The target is a TetR family transcriptional regulator from Celeribacter: MTKAKSRRVGRPEGQRNLADLILDRAEILFAEQGYSGTTLRQVADAADVTSAMTAYYFRNKENLFREVFLRRGLDVAQQRMDRLADLGETGGVSIEALVRAFLEPSSKLRKSAQGRAFLRLHARLHMEPEPLSYALRREVYDLSTRAYVEAISALLPDQPERRIYQKMSLMVGAYLYAFSDTNRLKELAMAEDATDDLLETTVAFGVGGFLA

Our starting binder is a nanobody, numbered sequentially along its chain: QVQLQESGGGLVQAGGSLRLSCTTSGFIFAVYRMSWFRQAPGEEREFVGEIRPRGGHTRYADSVKGRFTISRDNAKNTFYLQMNSLKTEDTAVYYCARGLIFGGGSYSAGDYDPWGQGTQVTVSS

In silico complex, binder last:
């Protein structure tokens, strides 16, 4: 039993580097306990590394939290930008195509436990009063969100851009709640399949919101 | 603040070449259609050409097709007009302009905002 675990060659999980392992464990802990409720020691213990090793890669908790969020958040933002450029290249786009392009990168994260942890972390950030949380949301999402608002506004010229920003804020709140669901929807609907087709429902909700 | 700035204009002999640049800031350049227009003295602004966000689709006015090429470098937030085989009729102030993300369809001045300040191209015989 212990002998099988002692046969790990010097890198647990084989091909991953230690920085990625620390980030993975921190992501889960921050999602479950929040920034304030998580310590570097808890992260180090969860990653089976020393606190000195965690400090070597990330220096302090604030930088660790930043790197956790940047890793997945920038990837989501980049996917949104790429999809928007593709829609502009082909032309003939609808509000539905824009809403889907915005939501799909985040919906894909629902497919894994690690991705669902990030979605919960992201949802927490909207309610965190700390300056770091505000700075991270701006750094990661502002450019892509503004581009999508501009694109949607161009298709809805009878609505002031201010209203499109408000509707985008509502859609962001809705998808963060829906995609980070900690079983609430299943409990409310009393159905294990309550999250089936959730992307499609969220797209329809967003489209209806922009068109109202 | 959304800004567009042209450069590279000047005096060139007929048959020569010139390359214009339009550097942009204040918006997500990579997602917009970008266009060149020109205006000769006493004339209305004339569409020259357009490039889509990925650079895979371009369109040119018939008067410049085959001689002018538009390209873009999204990493530098810049797009270019390469003008070859220049004619005296190409003498104009050249403007870059940001199009609607999904196009306006008419290529009229009303489909573009903002505009650069323009750069003079003068082709002498």
């Amino acid at each position: 039993m212990t002998k099988a675990k002692s046969r790990r060659v010097g890198r647990p999980e084989g091909q991953r580097n230690l920085a990625d392992l620390i980030l993975d464990r921190a992501e889960i802990l921050f999602a479950e306990q929040g920034y304030s409720g998580t310590t570097l020691r808890q992260v180090a213990d969860a990653a089976d590394v020393t606190s000195a090793m965690t400090a070597y890669y990330f220096r302090n908790k604030e930088n660790l939290f930043r790197e956790v969020f940047l890793r997945r958040g920038l990837d989501v933002a980049q996917q949104r930008m790429d999809r928007l450029a593709d829609l502009g290249e082909t032309g003939g786009v609808s509000i539905e195509a824009l809403v889907r392009a915005f939501l799909e990168p985040s919906s894909k994260l629902r497919k894994s436990a690690q991705g669902r942890a990030f979605l919960r972390l992201h949802a927490r950030l909207h309610m965190e009063p700390e300056p770091l949380s505000y700075a991270l949301r701006r750094e990661v999402y502002d450019l892509s969100t503004r581009a999508y608002v501009e694109a949607i506004s161009a298709l809805l010229p009878d609505q002031p851009e201010r209203r499109i920003y408000q509707k985008m804020s509502l859609m962001v709140g809705a998808y963060l709640y829906a995609f980070s669901d900690t079983n609430r929807l299943k409990e409310l609907a009393m159905a294990e399949d309550a999250t089936d087709d959730l992307l499609e429902t969220t797209v329809a909700f967003g489209v209806g919101g922009f068109l109202a | 603040q959304v800004q567009l700035q042209e450069s590279g204009g000047g005096l060139v002999q007929a048959g020569g070449s010139l390359r214009l640049s339009c550097t942009t800031s204040g918006f997500i350049f990579a997602v917009y259609r970008m266009s060149w227009f020109r205006q000769a003295p006493g004339e209305e602004r004339e569409f020259v050409g357009e490039i889509r966000p990925r650079g895979g689709h371009t369109r040119y006015a018939d008067s410049v097709k085959g001689r002018f090429t538009i390209s873009r470098d999204n990493a530098k937030n810049t797009f270019y007009l390469q003008m070859n085989s220049l004619k005296t009729e190409d003498t104009a102030v050249y403007y870059c302009a940001r199009g609607l993300i999904f196009g306006g369809g008419s290529y009229s001045a009303g489909d573009y905002d903002p505009w650069g300040q323009g750069t003079q191209v003068t082709v002498s015989s």

Every structure and outcome here is computed rather than measured.

## Variant 1: Arg52 to glutamine

With glutamine in place of the binder's Arg52, predicted binding worsens sharply. In the parent sequence, our best so far, this CDR2 arginine lies against the target's Glu89 and hydrogen-bonds to its backbone. Glutamine may be too short to do the same, but the model cannot place the variant reliably, so we keep arginine.

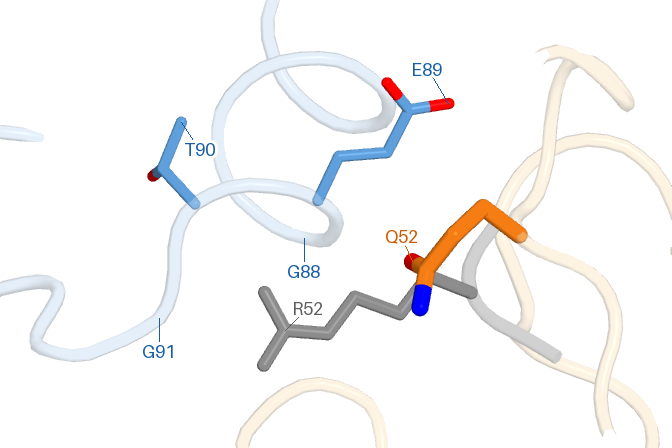
Glutamine (orange) in place of the binder's Arg52 (gray), with target residues Gly88 to Gly91 (blue). In every panel, a dashed line is a polar contact in that particular model; a bond that most other predictions lack is treated as absent in the text.

## Variant 2: Gly56 to aspartate

The model says aspartate in place of Gly56, also in CDR2, greatly weakens the interface. The glycine backbone hydrogen-bonds to the target's Glu89. We get no trustworthy structure with aspartate, though repulsion between neighboring acids is a reasonable guess.

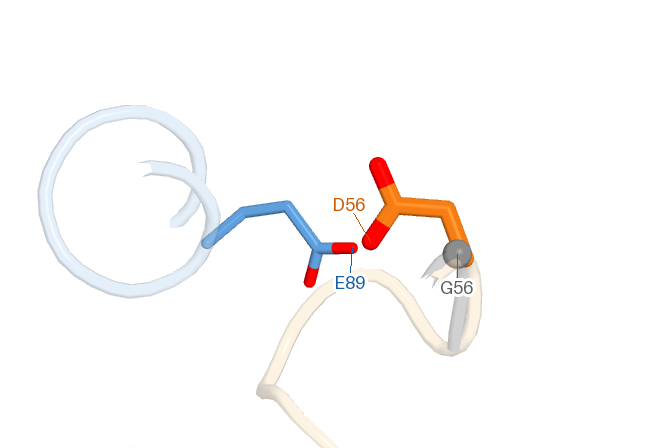
Aspartate in place of Gly56, overlaid on the parent's pose beside the target's Glu89.

## Variant 3: Pro53 to glycine

Glycine in place of Pro53 is predicted to be very unfavorable for binding. This CDR2 proline rests on Ala85 and Gly88 of a target helix, and without it the binder's position is uncertain. Glycine removes the ring and frees the backbone, and either could hurt.

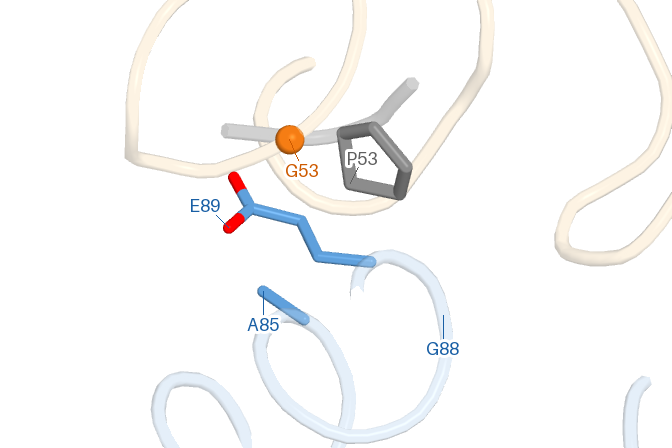
Glycine in place of Pro53, with the target's Ala85, Gly88 and Glu89.

## Variant 4: Arg54 to tyrosine

Computed binding falls steeply with tyrosine in place of Arg54. This CDR2 arginine forms salt bridges with the target's Asp82 and Asp86, hydrogen-bonds to the Asp82 backbone, and lies along Ala85 and Glu89. The variant has no dependable pose, but a neutral ring is presumably a poor match for such an acidic patch.

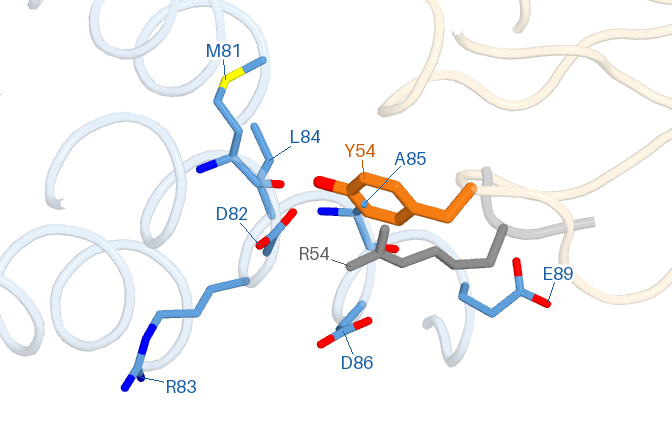
Tyrosine in place of Arg54, overlaid on the parent's pose near the target's Asp82, Ala85, Asp86 and Glu89.

## Variant 5: Pro53 to leucine

According to the model, leucine in place of Pro53 weakens the interface severely. Again, no clear arrangement replaces proline's contact with the target's Ala85 and Gly88. Since smaller and larger residues both lose, proline's particular shape or rigidity probably matters. Our parent sequence is still the starting one.

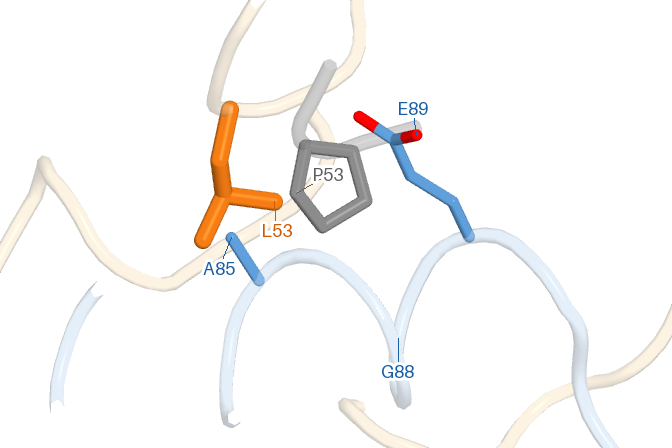
Leucine in place of Pro53, with the target's Ala85, Gly88 and Glu89.

## Variant 6: Gly56 to lysine

Lysine in place of Gly56 is favorable for predicted binding. The backbone hydrogen bond to the target's Glu89 survives, and now a side chain leans on that glutamate too. Elsewhere, the binder's Ile101 reaches the target's Leu84, while its Arg54 loses the salt bridge to Asp82. Added contact and a positive charge near Glu89 plausibly outweigh that loss, which would fit the aspartate result. Lysine joins the parent sequence.

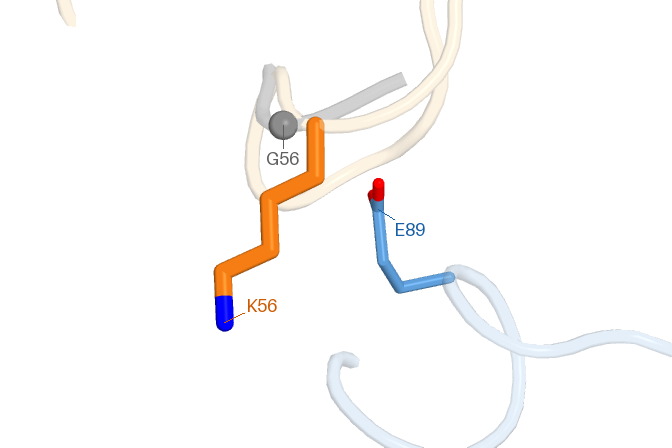
Lysine in place of Gly56, beside the target's Glu89.

## Variant 7: Ile28 to phenylalanine, Pro53 to leucine

With phenylalanine in place of Ile28 and leucine in place of Pro53, modelled binding gets much worse. Ile28, in CDR1, touches the target's Met81 and Leu143, while the proline meets Ala85 and Gly88. The variant cannot be placed with any certainty. This leucine was already costly alone, so we learn little about phenylalanine, and we keep neither mutation.

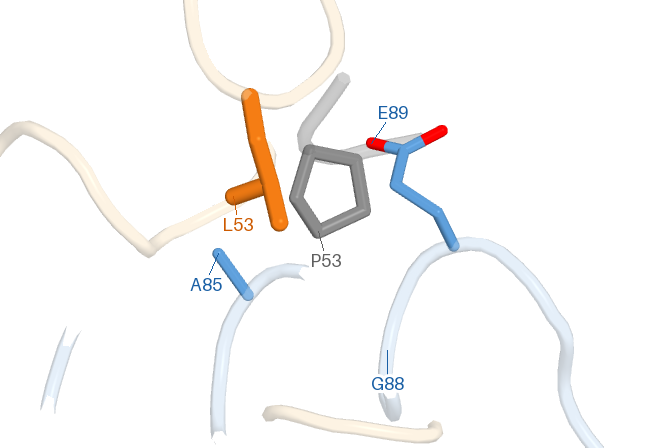
Leucine in place of Pro53 in the double variant, with the target's Ala85, Gly88 and Glu89.

## Variant 8: Ile28 to tyrosine, Lys56 to arginine

The model says tyrosine in place of Ile28, together with arginine in place of Lys56, strengthens the interface. Tyrosine keeps the contact with the target's Met81 and adds a hydrogen bond to Gln78, which an isoleucine side chain cannot make. Arginine meets Glu89 just as lysine did. The new bond is a tempting explanation, but we cannot separate mutations that arrive together. Both enter the parent sequence.

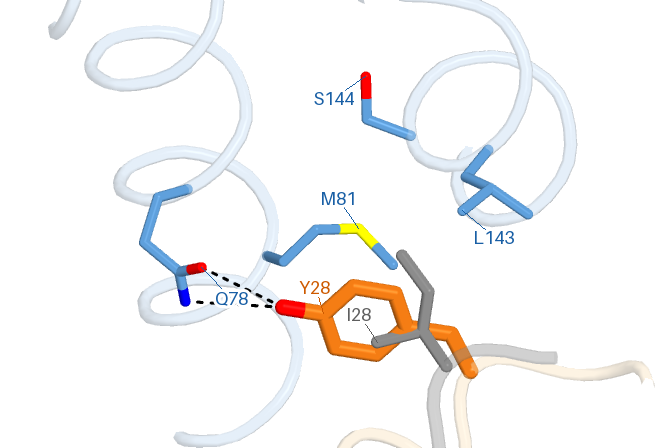
Tyrosine in place of Ile28, with the target's Gln78, Met81, Leu143 and Ser144.

## Variant 9: Tyr32 to glutamine

Glutamine in place of Tyr32 is computed to be unfavorable for binding. This CDR1 tyrosine lies against the target's Glu150 and hydrogen-bonds to it. Glutamine only grazes that residue, and the binder's Ile101 loses touch with it too. An amide can donate a hydrogen bond, but seems to lack the ring's reach and surface. Tyrosine stays.

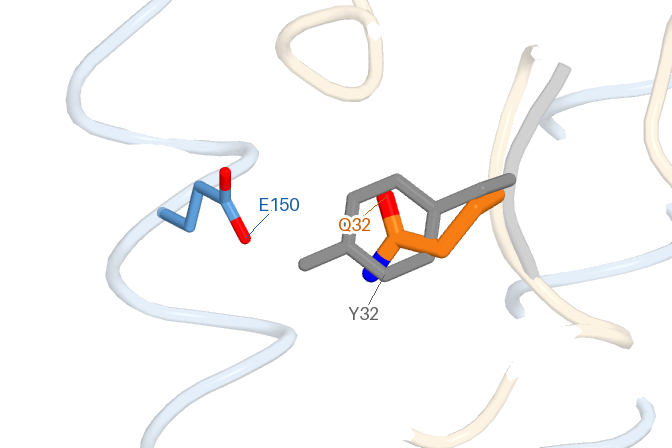
Glutamine in place of Tyr32, beside the target's Glu150.

## Variant 10: Arg52 to alanine

Predicted binding worsens with alanine in place of Arg52. Alanine still touches the target's Glu89, but its methyl group cannot hydrogen-bond to the backbone there. The binder's Arg33 picks up a bond to the backbone of the target's Gly88, apparently too little to compensate.

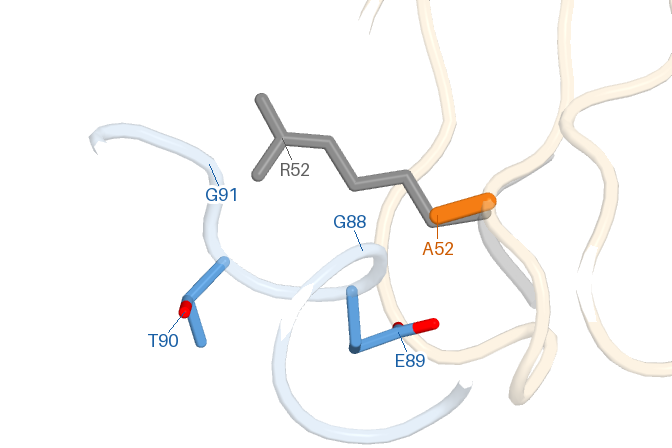
Alanine in place of Arg52, with target residues Gly88 to Gly91.

## Variant 11: Phe102 to alanine

In the model, alanine in place of Phe102 strengthens the interface. This CDR3 ring sits among the target's Leu87, Gly88, Val93, Leu98 and Ala151, whereas alanine reaches only Val93, so the local contacts don't explain the gain. Notice, though, that the binder's Arg52 adds a hydrogen bond to the backbone of the target's Thr90. Perhaps losing bulk lets the binder settle more comfortably. We carry alanine into the parent sequence.

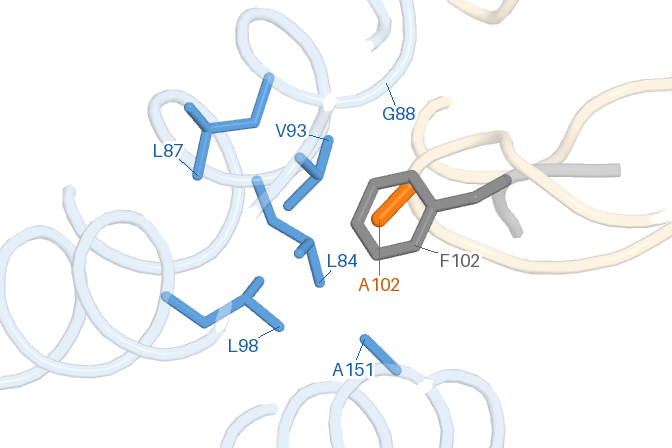
Alanine in place of Phe102, with the target's Leu84, Leu87, Gly88, Val93, Leu98 and Ala151.

## Variant 12: Arg52 to lysine

Lysine in place of Arg52 is unfavorable for modelled binding. It keeps the charge and the contact with the target's Glu89, but loses the hydrogen bonds to the Glu89 and Thr90 backbone. The binder's Tyr28 also leaves Leu143, and its Ala102 trades Val93 for Ala151 and Leu155. Charge alone seems no substitute for arginine's branched hydrogen-bonding tip.

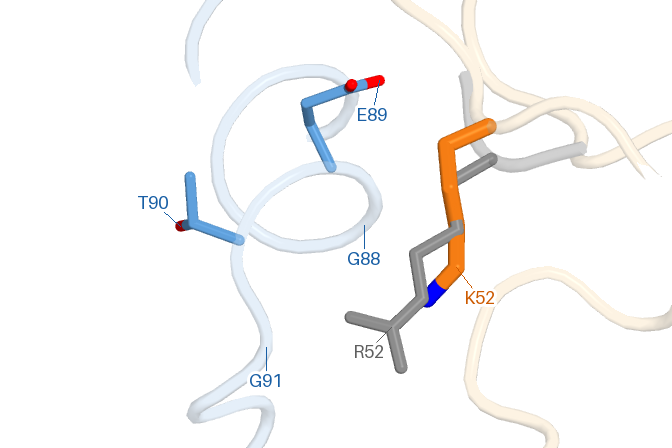
Lysine in place of Arg52, with target residues Gly88 to Gly91.

## Variant 13: Ile101 to threonine

Binding is expected to worsen with threonine in place of Ile101. This CDR3 isoleucine nestles against the target's Leu84, Ala147, Glu150 and Ala151. Threonine loses Leu84 and merely brushes the rest, so it is probably too small and polar for this largely hydrophobic spot. The binder's Tyr28 also loses the target's Leu143.

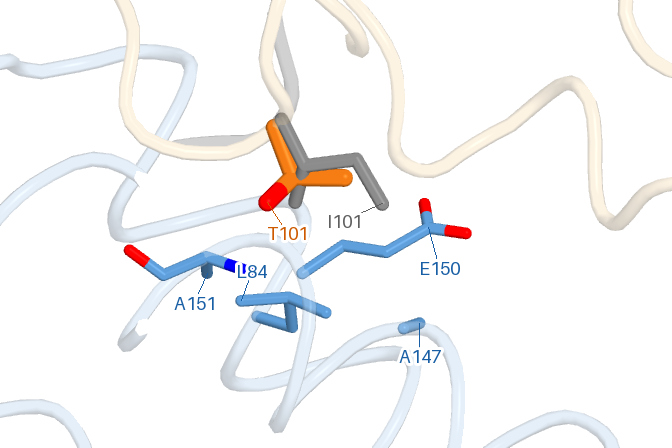
Threonine in place of Ile101, with the target's Leu84, Ala147, Glu150 and Ala151.

## Variant 14: Val31 to threonine

The model says threonine in place of Val31 greatly weakens the interface. This CDR1 valine touches the target's Met81, Leu84 and Ala85, and threonine, though similar in shape, loses Ala85. Farther off, the binder's Arg52 loses its Thr90 bond and its Ile101 leaves Ala147 and Glu150, although its Ala102 gains Leu155. A hydroxyl on this nonpolar surface may unsettle the whole fit.

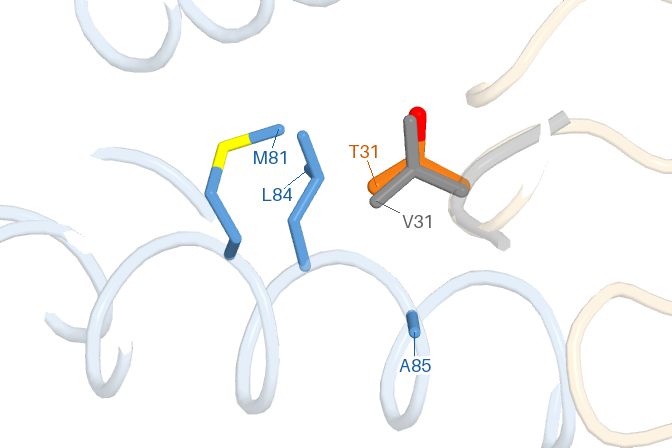
Threonine in place of Val31, with the target's Met81, Leu84 and Ala85.

## Variant 15: Arg52 to asparagine

Asparagine in place of Arg52 is predicted to be strongly unfavorable for binding. As with glutamine, no convincing pose emerges. Asparagine likely cannot reproduce arginine's bonds to the target backbone at Glu89 and Thr90, though the contacts don't tell us why the amides cost more than alanine.

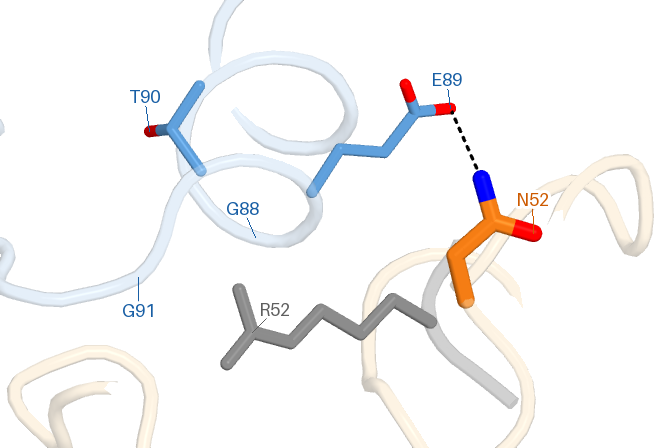
Asparagine in place of Arg52, with target residues Gly88 to Gly91.

## Variant 16: Arg56 to histidine

Computed binding holds about level with histidine in place of Arg56. Both residues lie against the target's Glu89 and hydrogen-bond to it through their own backbone. Histidine is usually uncharged, so side-chain contact may matter more here than a full positive charge. The parent sequence keeps arginine.

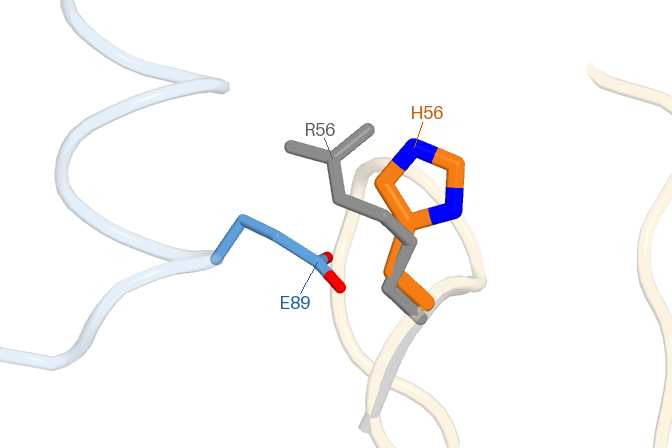
Histidine in place of Arg56, beside the target's Glu89.

## The resulting design

The best design overall is variant 11, with tyrosine in place of Ile28, arginine in place of Gly56 and alanine in place of Phe102. Its modelled interface is confident, and it is predicted to bind far better than the start.

Here is its sequence: QVQLQESGGGLVQAGGSLRLSCTTSGFYFAVYRMSWFRQAPGEEREFVGEIRPRGRHTRYADSVKGRFTISRDNAKNTFYLQMNSLKTEDTAVYYCARGLIAGGGSYSAGDYDPWGQGTQVTVSS

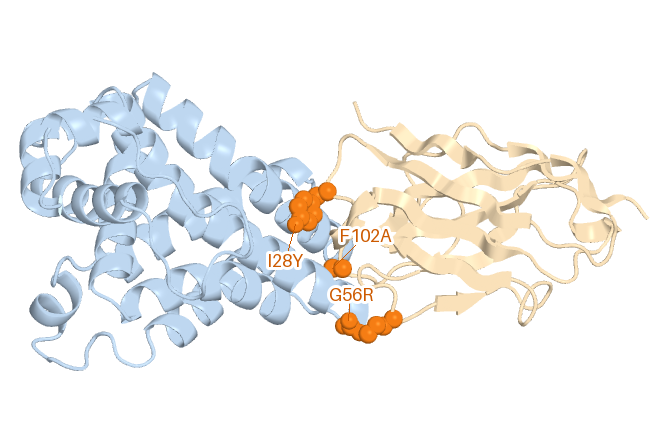
The whole complex, with the target pale blue, the binder pale orange and the side chains that differ from the start as orange spheres.

So what does this target want? The predictions favor a CDR2 that wraps around the target's Glu89. That means arginine at binder position 52 for the target's backbone, proline at 53 against the helix, and arginine at 54 for the acidic patch around Asp86. At 56, lysine, arginine or histidine suits Glu89.

Around that core, they favor hydrophobic side chains at binder positions 31 and 101, tyrosine at 32 for the target's Glu150, and a small residue at 102. Tyrosine at 28 fits the target's Gln78 and Met81, though it is never tested alone.

They argue against an acid at binder position 56, polar replacements for Val31 or Ile101, and giving up Tyr32, Arg52, Pro53 or Arg54. At 102, they also caution against keeping a bulky ring simply because it touches more of the target.